# Designing a minibinder against FliL

A lone tyrosine, set on a strand, is the only aromatic residue of this site on the flagellar protein FliL from Anaerobiospirillum thomasii. The site also takes in hydrophobic strand residues, loops and charged helices.

Target sequence: MFNKLALLCAIPFMTMTANVYAEEVPAADPNALENAMTEQVEVGYFDIKPDIVTNLAQSDSKERLHYVRLKANIMVMDSNDLPLLQEREALIKDTIISILGSKVFSDVNKPTSREEIRSECLQKISDMMYEKDGRNIVQDFLIINFLYQ

Starting binder, 75 residues: SRERRRIIRELIYRFYRNKLAQQPEQGEGPVRPSFAEFRRFVRRYLSEEELRRQWRRLQRIERSRQRFLRRHRQQ

Modelled complex:
Amino acid sequence: MFNKLALLCAIPFMTMTANVYAEEVPAADPNALENAMTEQVEVGYFDIKPDIVTNLAQSDSKERLHYVRLKANIMVMDSNDLPLLQEREALIKDTIISILGSKVFSDVNKPTSREEIRSECLQKISDMMYEKDGRNIVQDFLIINFLYQ
Amino acid sequence: SRERRRIIRELIYRFYRNKLAQQPEQGEGPVRPSFAEFRRFVRRYLSEEELRRQWRRLQRIERSRQRFLRRHRQQ
């Protein structure tokens, strides 16, 4: 028993099956958990349309204006949650635009920038959805195309 | 209970997001996780049968996600 010992009451013996399949303990209520895990769900992809086009931040007032074009999707583990993303579409787009608009050209023009942007967008969209809806439905932020000039 | 099921589902999806899902922007990542690592992360709140079913489901989902990315990035 790990961080849920008080919730499950004592499981009196935990080492019985370790030799065959690695160490495991019996679940407190395997039928209840198994029923929850048999629920039929399909993955969903939410297309962010149109592509996001916005200016990058200038590192100084003499730098020419740069801009980016981002084509992306949001992945959810349950396609029944897609209407909730549709309801939040404007906030999702604003979040992405705010993230991109905070970057200067040197932030974008490097090998790691796509992963950094993907990760930041994923985190901030997830946080916004959790704040609004009490649960994190966003599984991944998928960058389809990312161009900058 | 419904709350316990939600917590377990969240752990499984967090493992997928953080460990199993490959991010093309990172290039090839380190060693891919094993079923033993998945079992350790979920803390064995599921039967062995359900652990293996969830593991196969996550692997299937990841293959589908990779096909989605390849298809859409070629367009």

Every structure and binding effect described here is calculated, not measured.

A script chooses the edits, and each candidate is built on the running best and compared with it. Edited residues always belong to the binder, and the partners they touch belong to the target.

## E50N, R52K and Q54K

In helix 3, Glu50 lies against Met37 and the like-charged Glu34, Gln54 hydrogen-bonds to the Met37 backbone, and Arg52 has no lasting partner. The candidate is computed to be strongly unfavorable. No reliable binding arrangement emerges, so contacts cannot explain the loss.

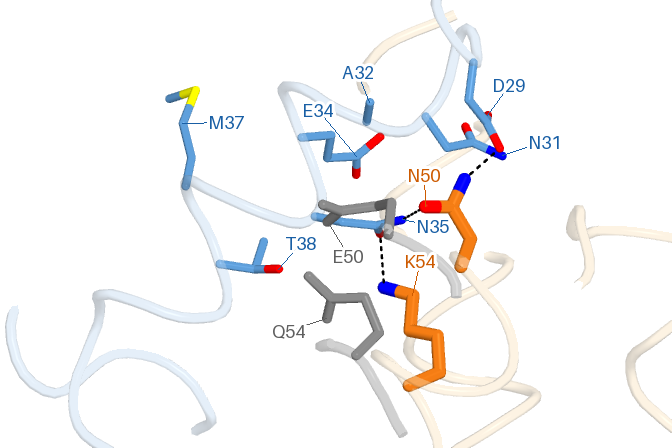
E50N and Q54K near target Glu34 and Met37, with old side chains gray, new ones orange and target residues blue. In every panel, a dashed line is a polar contact in that particular model; the description keeps to bonds found in a majority of the models.

## R73Y

Arg73, late in helix 3, rests against Ile144 and hydrogen-bonds to the Ile143 backbone. Tyrosine here is computed to be unfavorable. It keeps both contacts and adds a hydrogen bond to Arg114, but the binder moves and its Gln23 loses Arg118. Distant losses may outweigh the local gain.

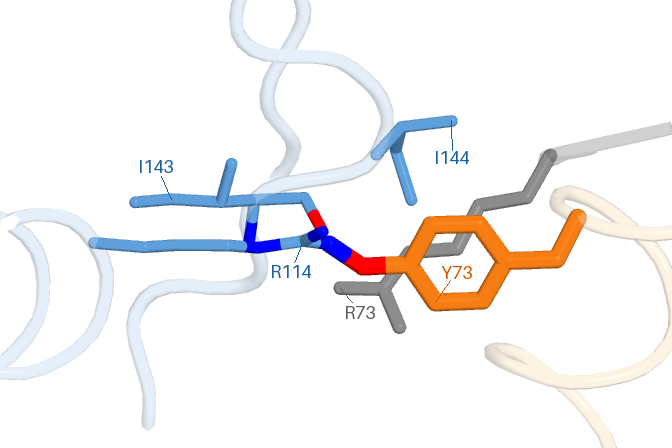
R73Y with target Arg114, Ile143 and Ile144.

## R5H, Q26D and R73Y

Arg5 in helix 1 touches Ala36, loop residue Gln26 hydrogen-bonds to Glu115, and Arg73 holds Ile143 and Ile144. The combination is computed to be unfavorable. His5 only grazes Met37, Asp26 has no partner, and Tyr73 touches just Arg114, so thinner contact may be responsible.

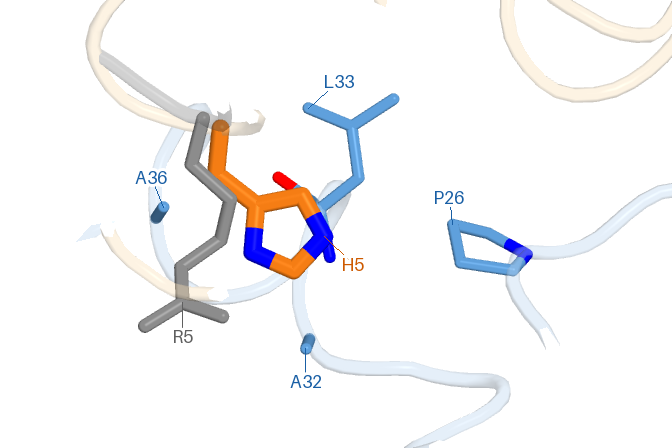
R5H near target Leu33 and Ala36, with the old binder overlaid on the new pose.

## A21L, L51A and I61V

Ala21 in helix 1 and Leu51 in helix 3 make no regular contact, while Ile61 sits against Val43 and Met77. This candidate is computed to be favorable and becomes the running best.

Leu21 reaches Asp140, Ala51 stays clear of the target, and Val61 keeps both hydrophobic partners. As the binder resettles, its Ser64 and Arg65 gain hydrogen bonds to the target's Tyr45. These additions plausibly help, though no edit can be credited alone.

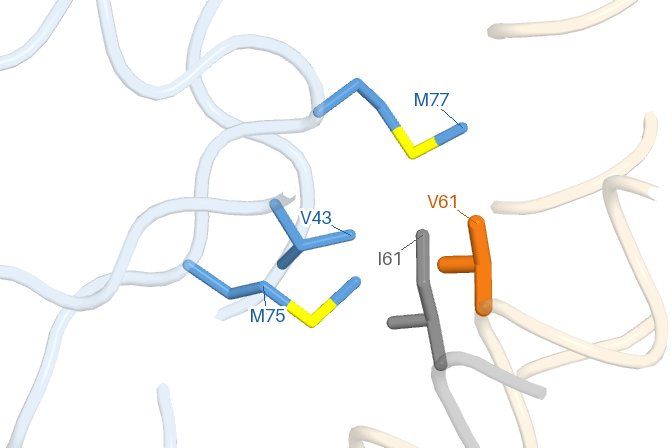
I61V with target Val43, Met75 and Met77.

## R9E, Y13A and R44H

Tyr13 in helix 1 makes a backbone hydrogen bond with Gln139, while Arg9 and loop residue Arg44 now lack steady partners. Together the edits are computed to be unfavorable. Ala13 merely brushes Gln139, and the others remain unengaged. The ring may help position the backbone for that bond.

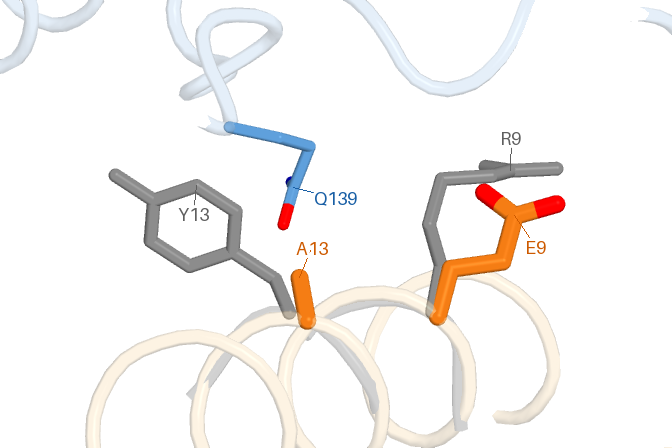
Y13A and R9E near target Gln139, with the old binder overlaid on the new pose.

## R44E and L69N

Arg44 is unengaged, and Leu69 in helix 3 leans on Leu142. The effect is computed to be highly unfavorable. Glu44 finds no partner and Asn69 hardly reaches Leu142. A polar amide is a poor match for leucine, although the charge reversal at 44 may also matter.

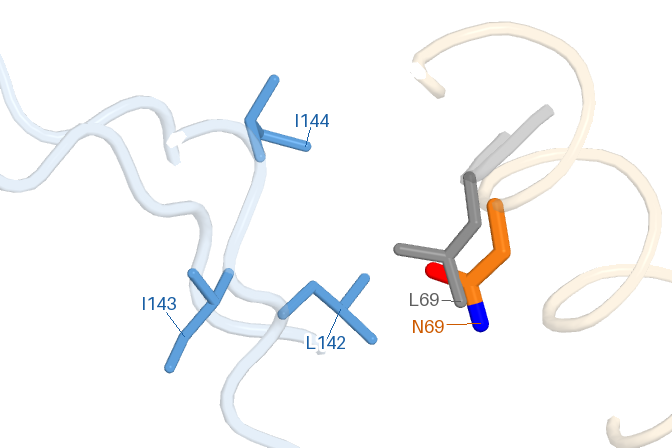
L69N with target Leu142, Ile143 and Ile144.

## R44A and R65Y

Arg44 has no partner, whereas Arg65 in helix 3 touches Met75 and Leu142, has a backbone hydrogen bond with Tyr45, and forms a salt bridge with Asp140. This pair is computed to be very unfavorable. The binder sits differently, with Ala44 unengaged and Tyr65 keeping everything except the salt bridge. Losing that charge pairing is a likely cost.

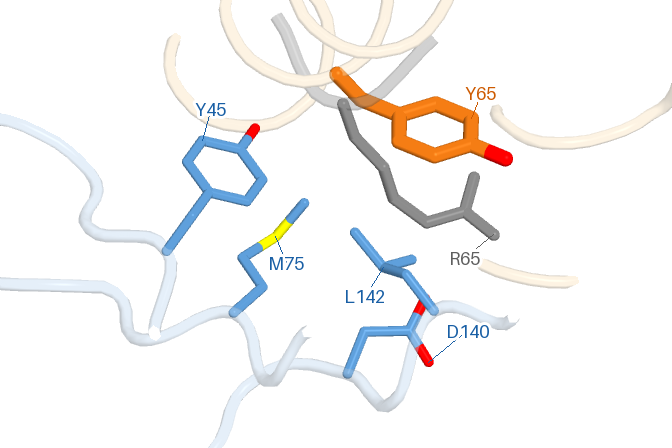
R65Y with target Tyr45, Met75, Asp140 and Leu142.

## E10F, Y13D and L58V

Glu10 skims Arg135, Tyr13 has its backbone bond to Gln139, and Leu58 skims Met77. Changing all three is computed to be strongly unfavorable. Phe10 and Val58 lose touch, Asp13 makes only glancing contacts, and the binder's Tyr16 leaves Met75. Helix 1 appears less well seated.

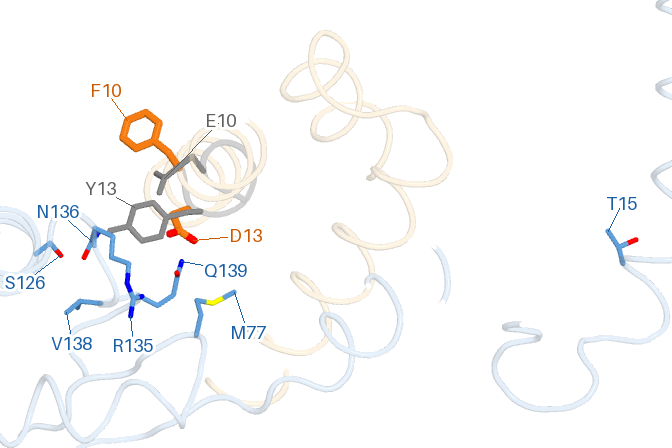
Y13D and E10F near target Arg135, Asn136 and Gln139.

## R17W

Arg17 in helix 1 lies along Leu122 and hydrogen-bonds to Ser126. This single edit is computed to be unfavorable by a wide margin. Trp17 touches Leu122, Gln123 and Ser126, but the serine hydrogen bond disappears, as does the bond from binder Tyr13 to Gln139. The rigid ring probably displaces an arrangement that flexible arginine allows.

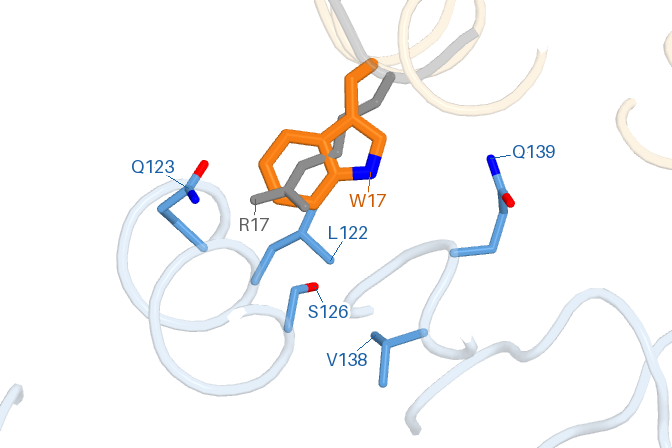
R17W with target Leu122, Gln123 and Ser126.

## H72N

His72 in helix 3 rests against Ile144. Asparagine is computed to be favorable, and the running best takes it up. Asn72 touches the same isoleucine while the binder moves, so the contacts leave the gain unexplained.

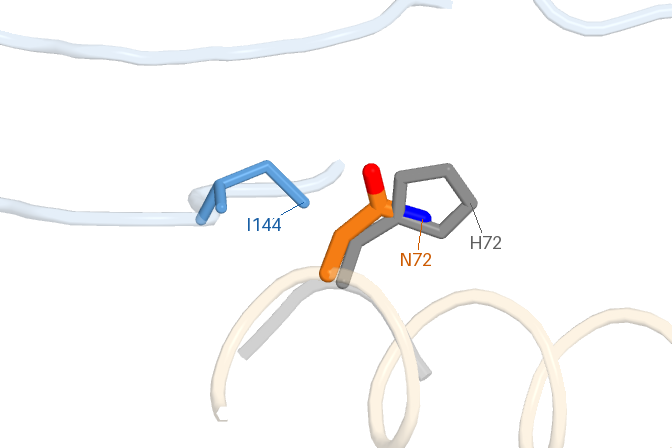
H72N with target Ile144.

## R73L

Arg73 touches Ile144 and bonds to the Ile143 backbone, close to the like-charged Arg114. Leucine is computed to be unfavorable. It keeps Ile144 and removes the repulsion, but gives up the hydrogen bond. Since tyrosine keeps that bond and also fares worse, arginine's advantage probably involves more than the bond.

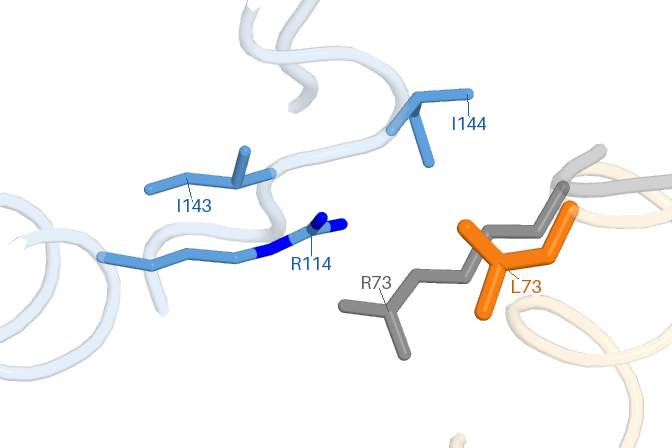
R73L with target Arg114, Ile143 and Ile144.

## Q54V, V61A and R65K

Gln54 grazes Glu39, Val61 touches Val43 and Met77, and Arg65 contacts Tyr45 and Met75 while pairing with Asp140. The set is computed to be unfavorable. Lys65 preserves the salt bridge, but Val54 is unengaged and Ala61 no longer reaches Val43. Alanine may be too small for this hydrophobic patch.

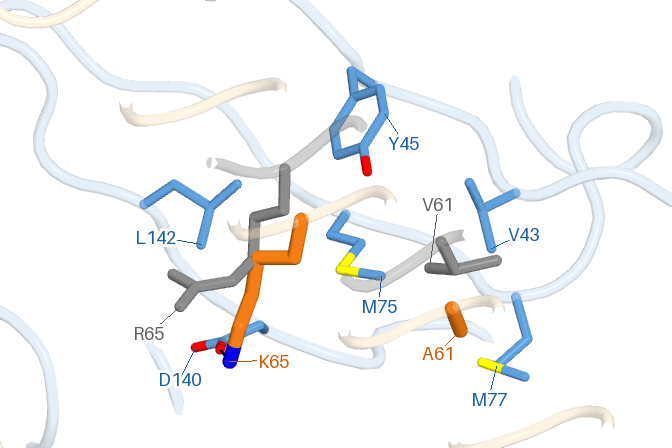
R65K and V61A with target Val43, Met75, Met77 and Asp140.

## Q26G and E28Y

Neither Gln26 nor Glu28, both in a loop, has a steady partner in the running best. Their replacement is computed to be favorable, and both edits are carried forward.

Tyr28 lies against Arg114 and hydrogen-bonds to it and to the Ile143 backbone, while Gly26 brushes Glu115 and Arg118. Tyrosine suits such a spot, offering a flat ring to the arginine and a hydroxyl for bonding. It plausibly anchors the loop, perhaps helped by glycine's flexibility, but the edits are not tested separately.

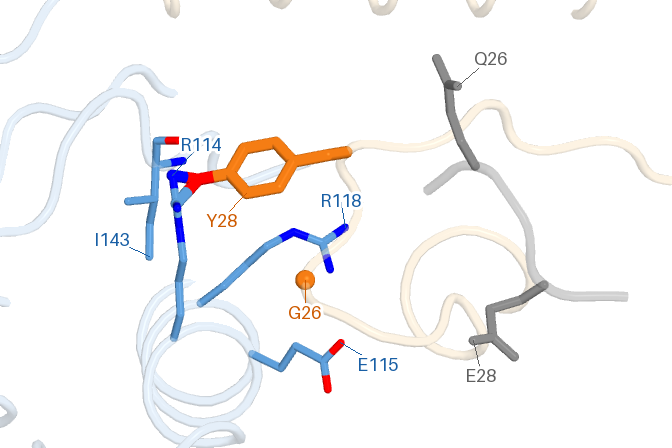
E28Y and Q26G near target Arg114, Glu115, Arg118 and Ile143, with the old binder overlaid on the new pose.

## S1I, Y13Q and E25N

Ser1 grazes Glu34 and loop residue Glu25 is free. Tyr13 now lies across Asn136, Val138 and Gln139, hydrogen-bonding to the latter two. The result is computed to be unfavorable. Ile1 and Asn25 are unengaged, Gln13 retains only the backbone bond to Gln139, and binder Glu10 loses Asn136. The ring's broad coverage seems to be missed.

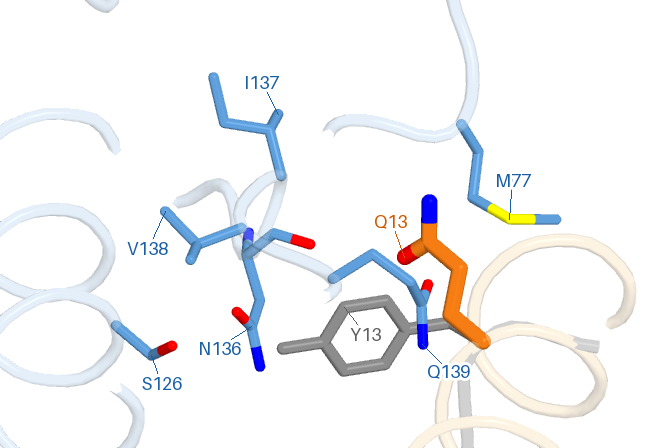
Y13Q with target Asn136, Val138 and Gln139.

## L20K, L21M and L69F

Leu20 in helix 1 touches Gln139 and Asp140 and has a backbone bond with Arg118. Leu21 now meets Ser119 and Leu122, and Leu69 meets Leu142. Replacing these leucines is computed to be strongly unfavorable.

Lys20 adds hydrogen bonds to Gln139, Met21 trades Ser119 for Gln123, and Phe69 keeps Leu142. However, binder Glu10 loses Asn136 and binder Tyr13 loses its bond to Val138, suggesting that the new bonds come at the neighbors' expense.

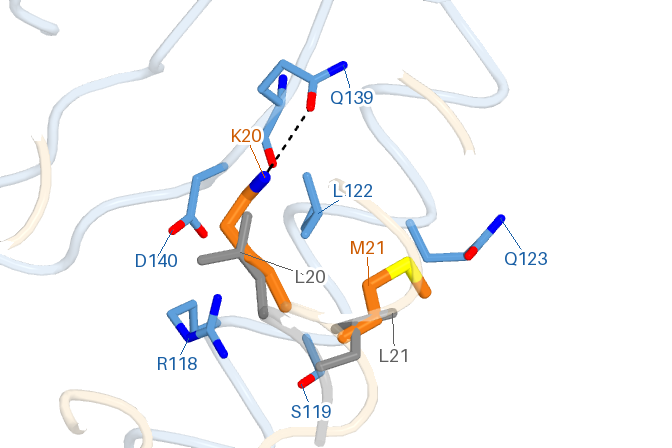
L20K and L21M with target Arg118, Leu122, Gln139 and Asp140.

## Y13I and R65K

Tyr13 bonds to Val138 and Gln139, and Arg65 contacts Tyr45, Met75, Leu142 and Asp140. This candidate is computed to be highly unfavorable. Ile13 covers Asn136 through Gln139 without hydrogen bonding, and Lys65 keeps the salt bridge but loses Tyr45. Packing and charge alone appear insufficient.

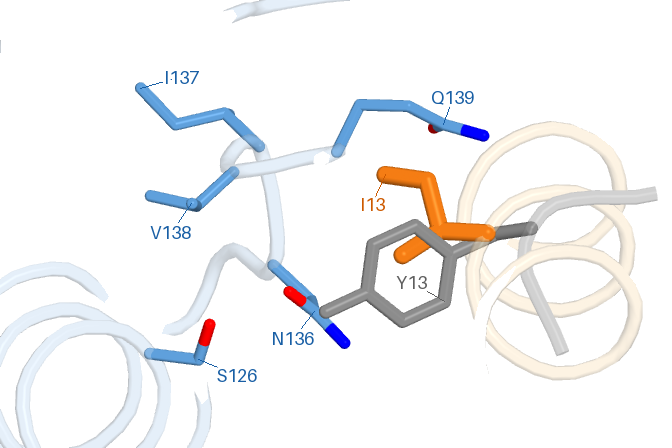
Y13I with target Asn136, Ile137, Val138 and Gln139.

## S1R and P24K

Ser1 and loop residue Pro24 only skim Glu34 and Glu115, respectively. Adding positive charge at both is computed to be unfavorable. Neither new residue forms a salt bridge, and binder Glu10 and Tyr13 lose Asn136. Any cost seems indirect.

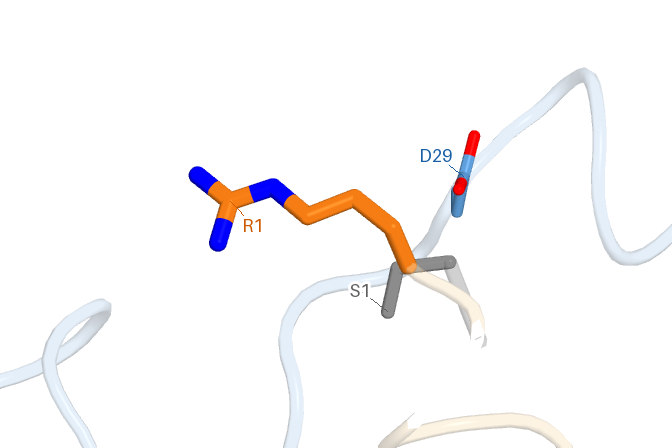
S1R near target Asp29, with the old binder overlaid on the new pose.

## R60Q

Arg60 in helix 3 hydrogen-bonds to the Glu39 backbone. Shortening it to glutamine is computed to be unfavorable. Gln60 has no partner, and as the binder moves its Arg5 loses a salt bridge with Glu34. Arginine's reach and charge probably suit this acidic stretch.

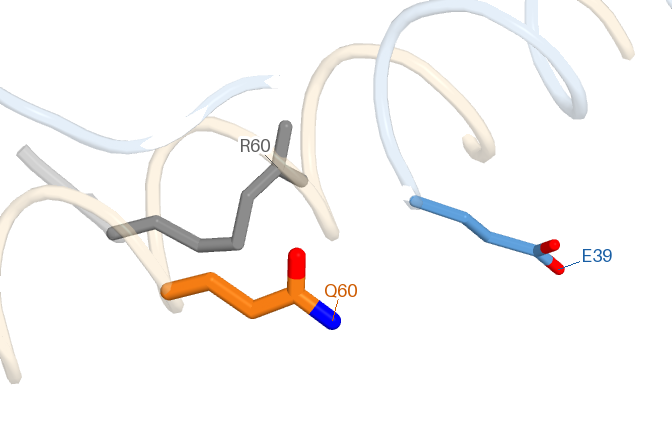
R60Q with target Glu39.

## The resulting design

The best design overall carries A21L, Q26G, E28Y, L51A, I61V and H72N. Relative to the start it is computed to be strongly favorable, with a confidently modelled interface.

Final sequence: SRERRRIIRELIYRFYRNKLLQQPEGGYGPVRPSFAEFRRFVRRYLSEEEARRQWRRLQRVERSRQRFLRRNRQQ

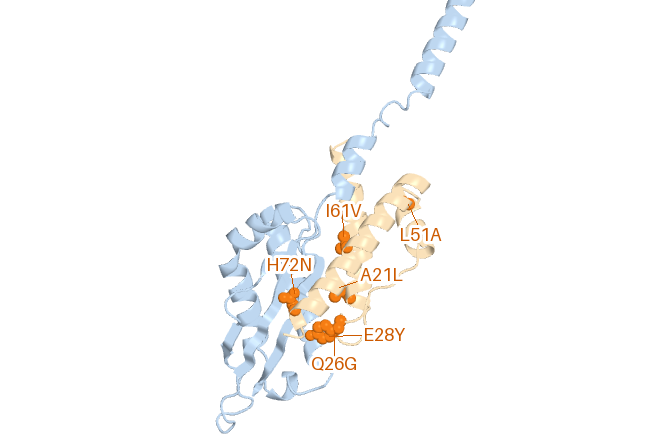
The final complex, with the target pale blue, the binder pale orange and side chains that differ from the start as orange spheres.

## What FliL wants from a binder

Along helix 3, the predictions favor hydrophobic side chains facing the target's strands and Met77: binder Val61 against Val43 and Met77, Phe68 against Tyr45 and Leu142, and Leu69 against Leu142. Binder Ser64 hydrogen-bonds to Tyr45, and asparagine is preferred to histidine at 72, beside Ile144. Arginine is favored at 60 for Glu39, at 65 for Asp140, and at 73 beside Ile144.

On helix 1, they favor Tyr13 across target residues 136 to 139, Arg17 reaching Ser126, and leucines at 20 and 21, with Tyr16 covering Met75 and Met77. In the loop, they favor Gly26 with Tyr28, whose ring meets the target's Arg114.

The predictions argue against tryptophan at 17, glutamine at 60, and tyrosine or leucine at 73. More tentatively, because the evidence comes from combined edits, they discourage replacing Tyr13 or Arg65, shrinking Val61 or making Leu69 polar. A new contact can coincide with losses elsewhere, so each edit needs judging across the whole modelled interface.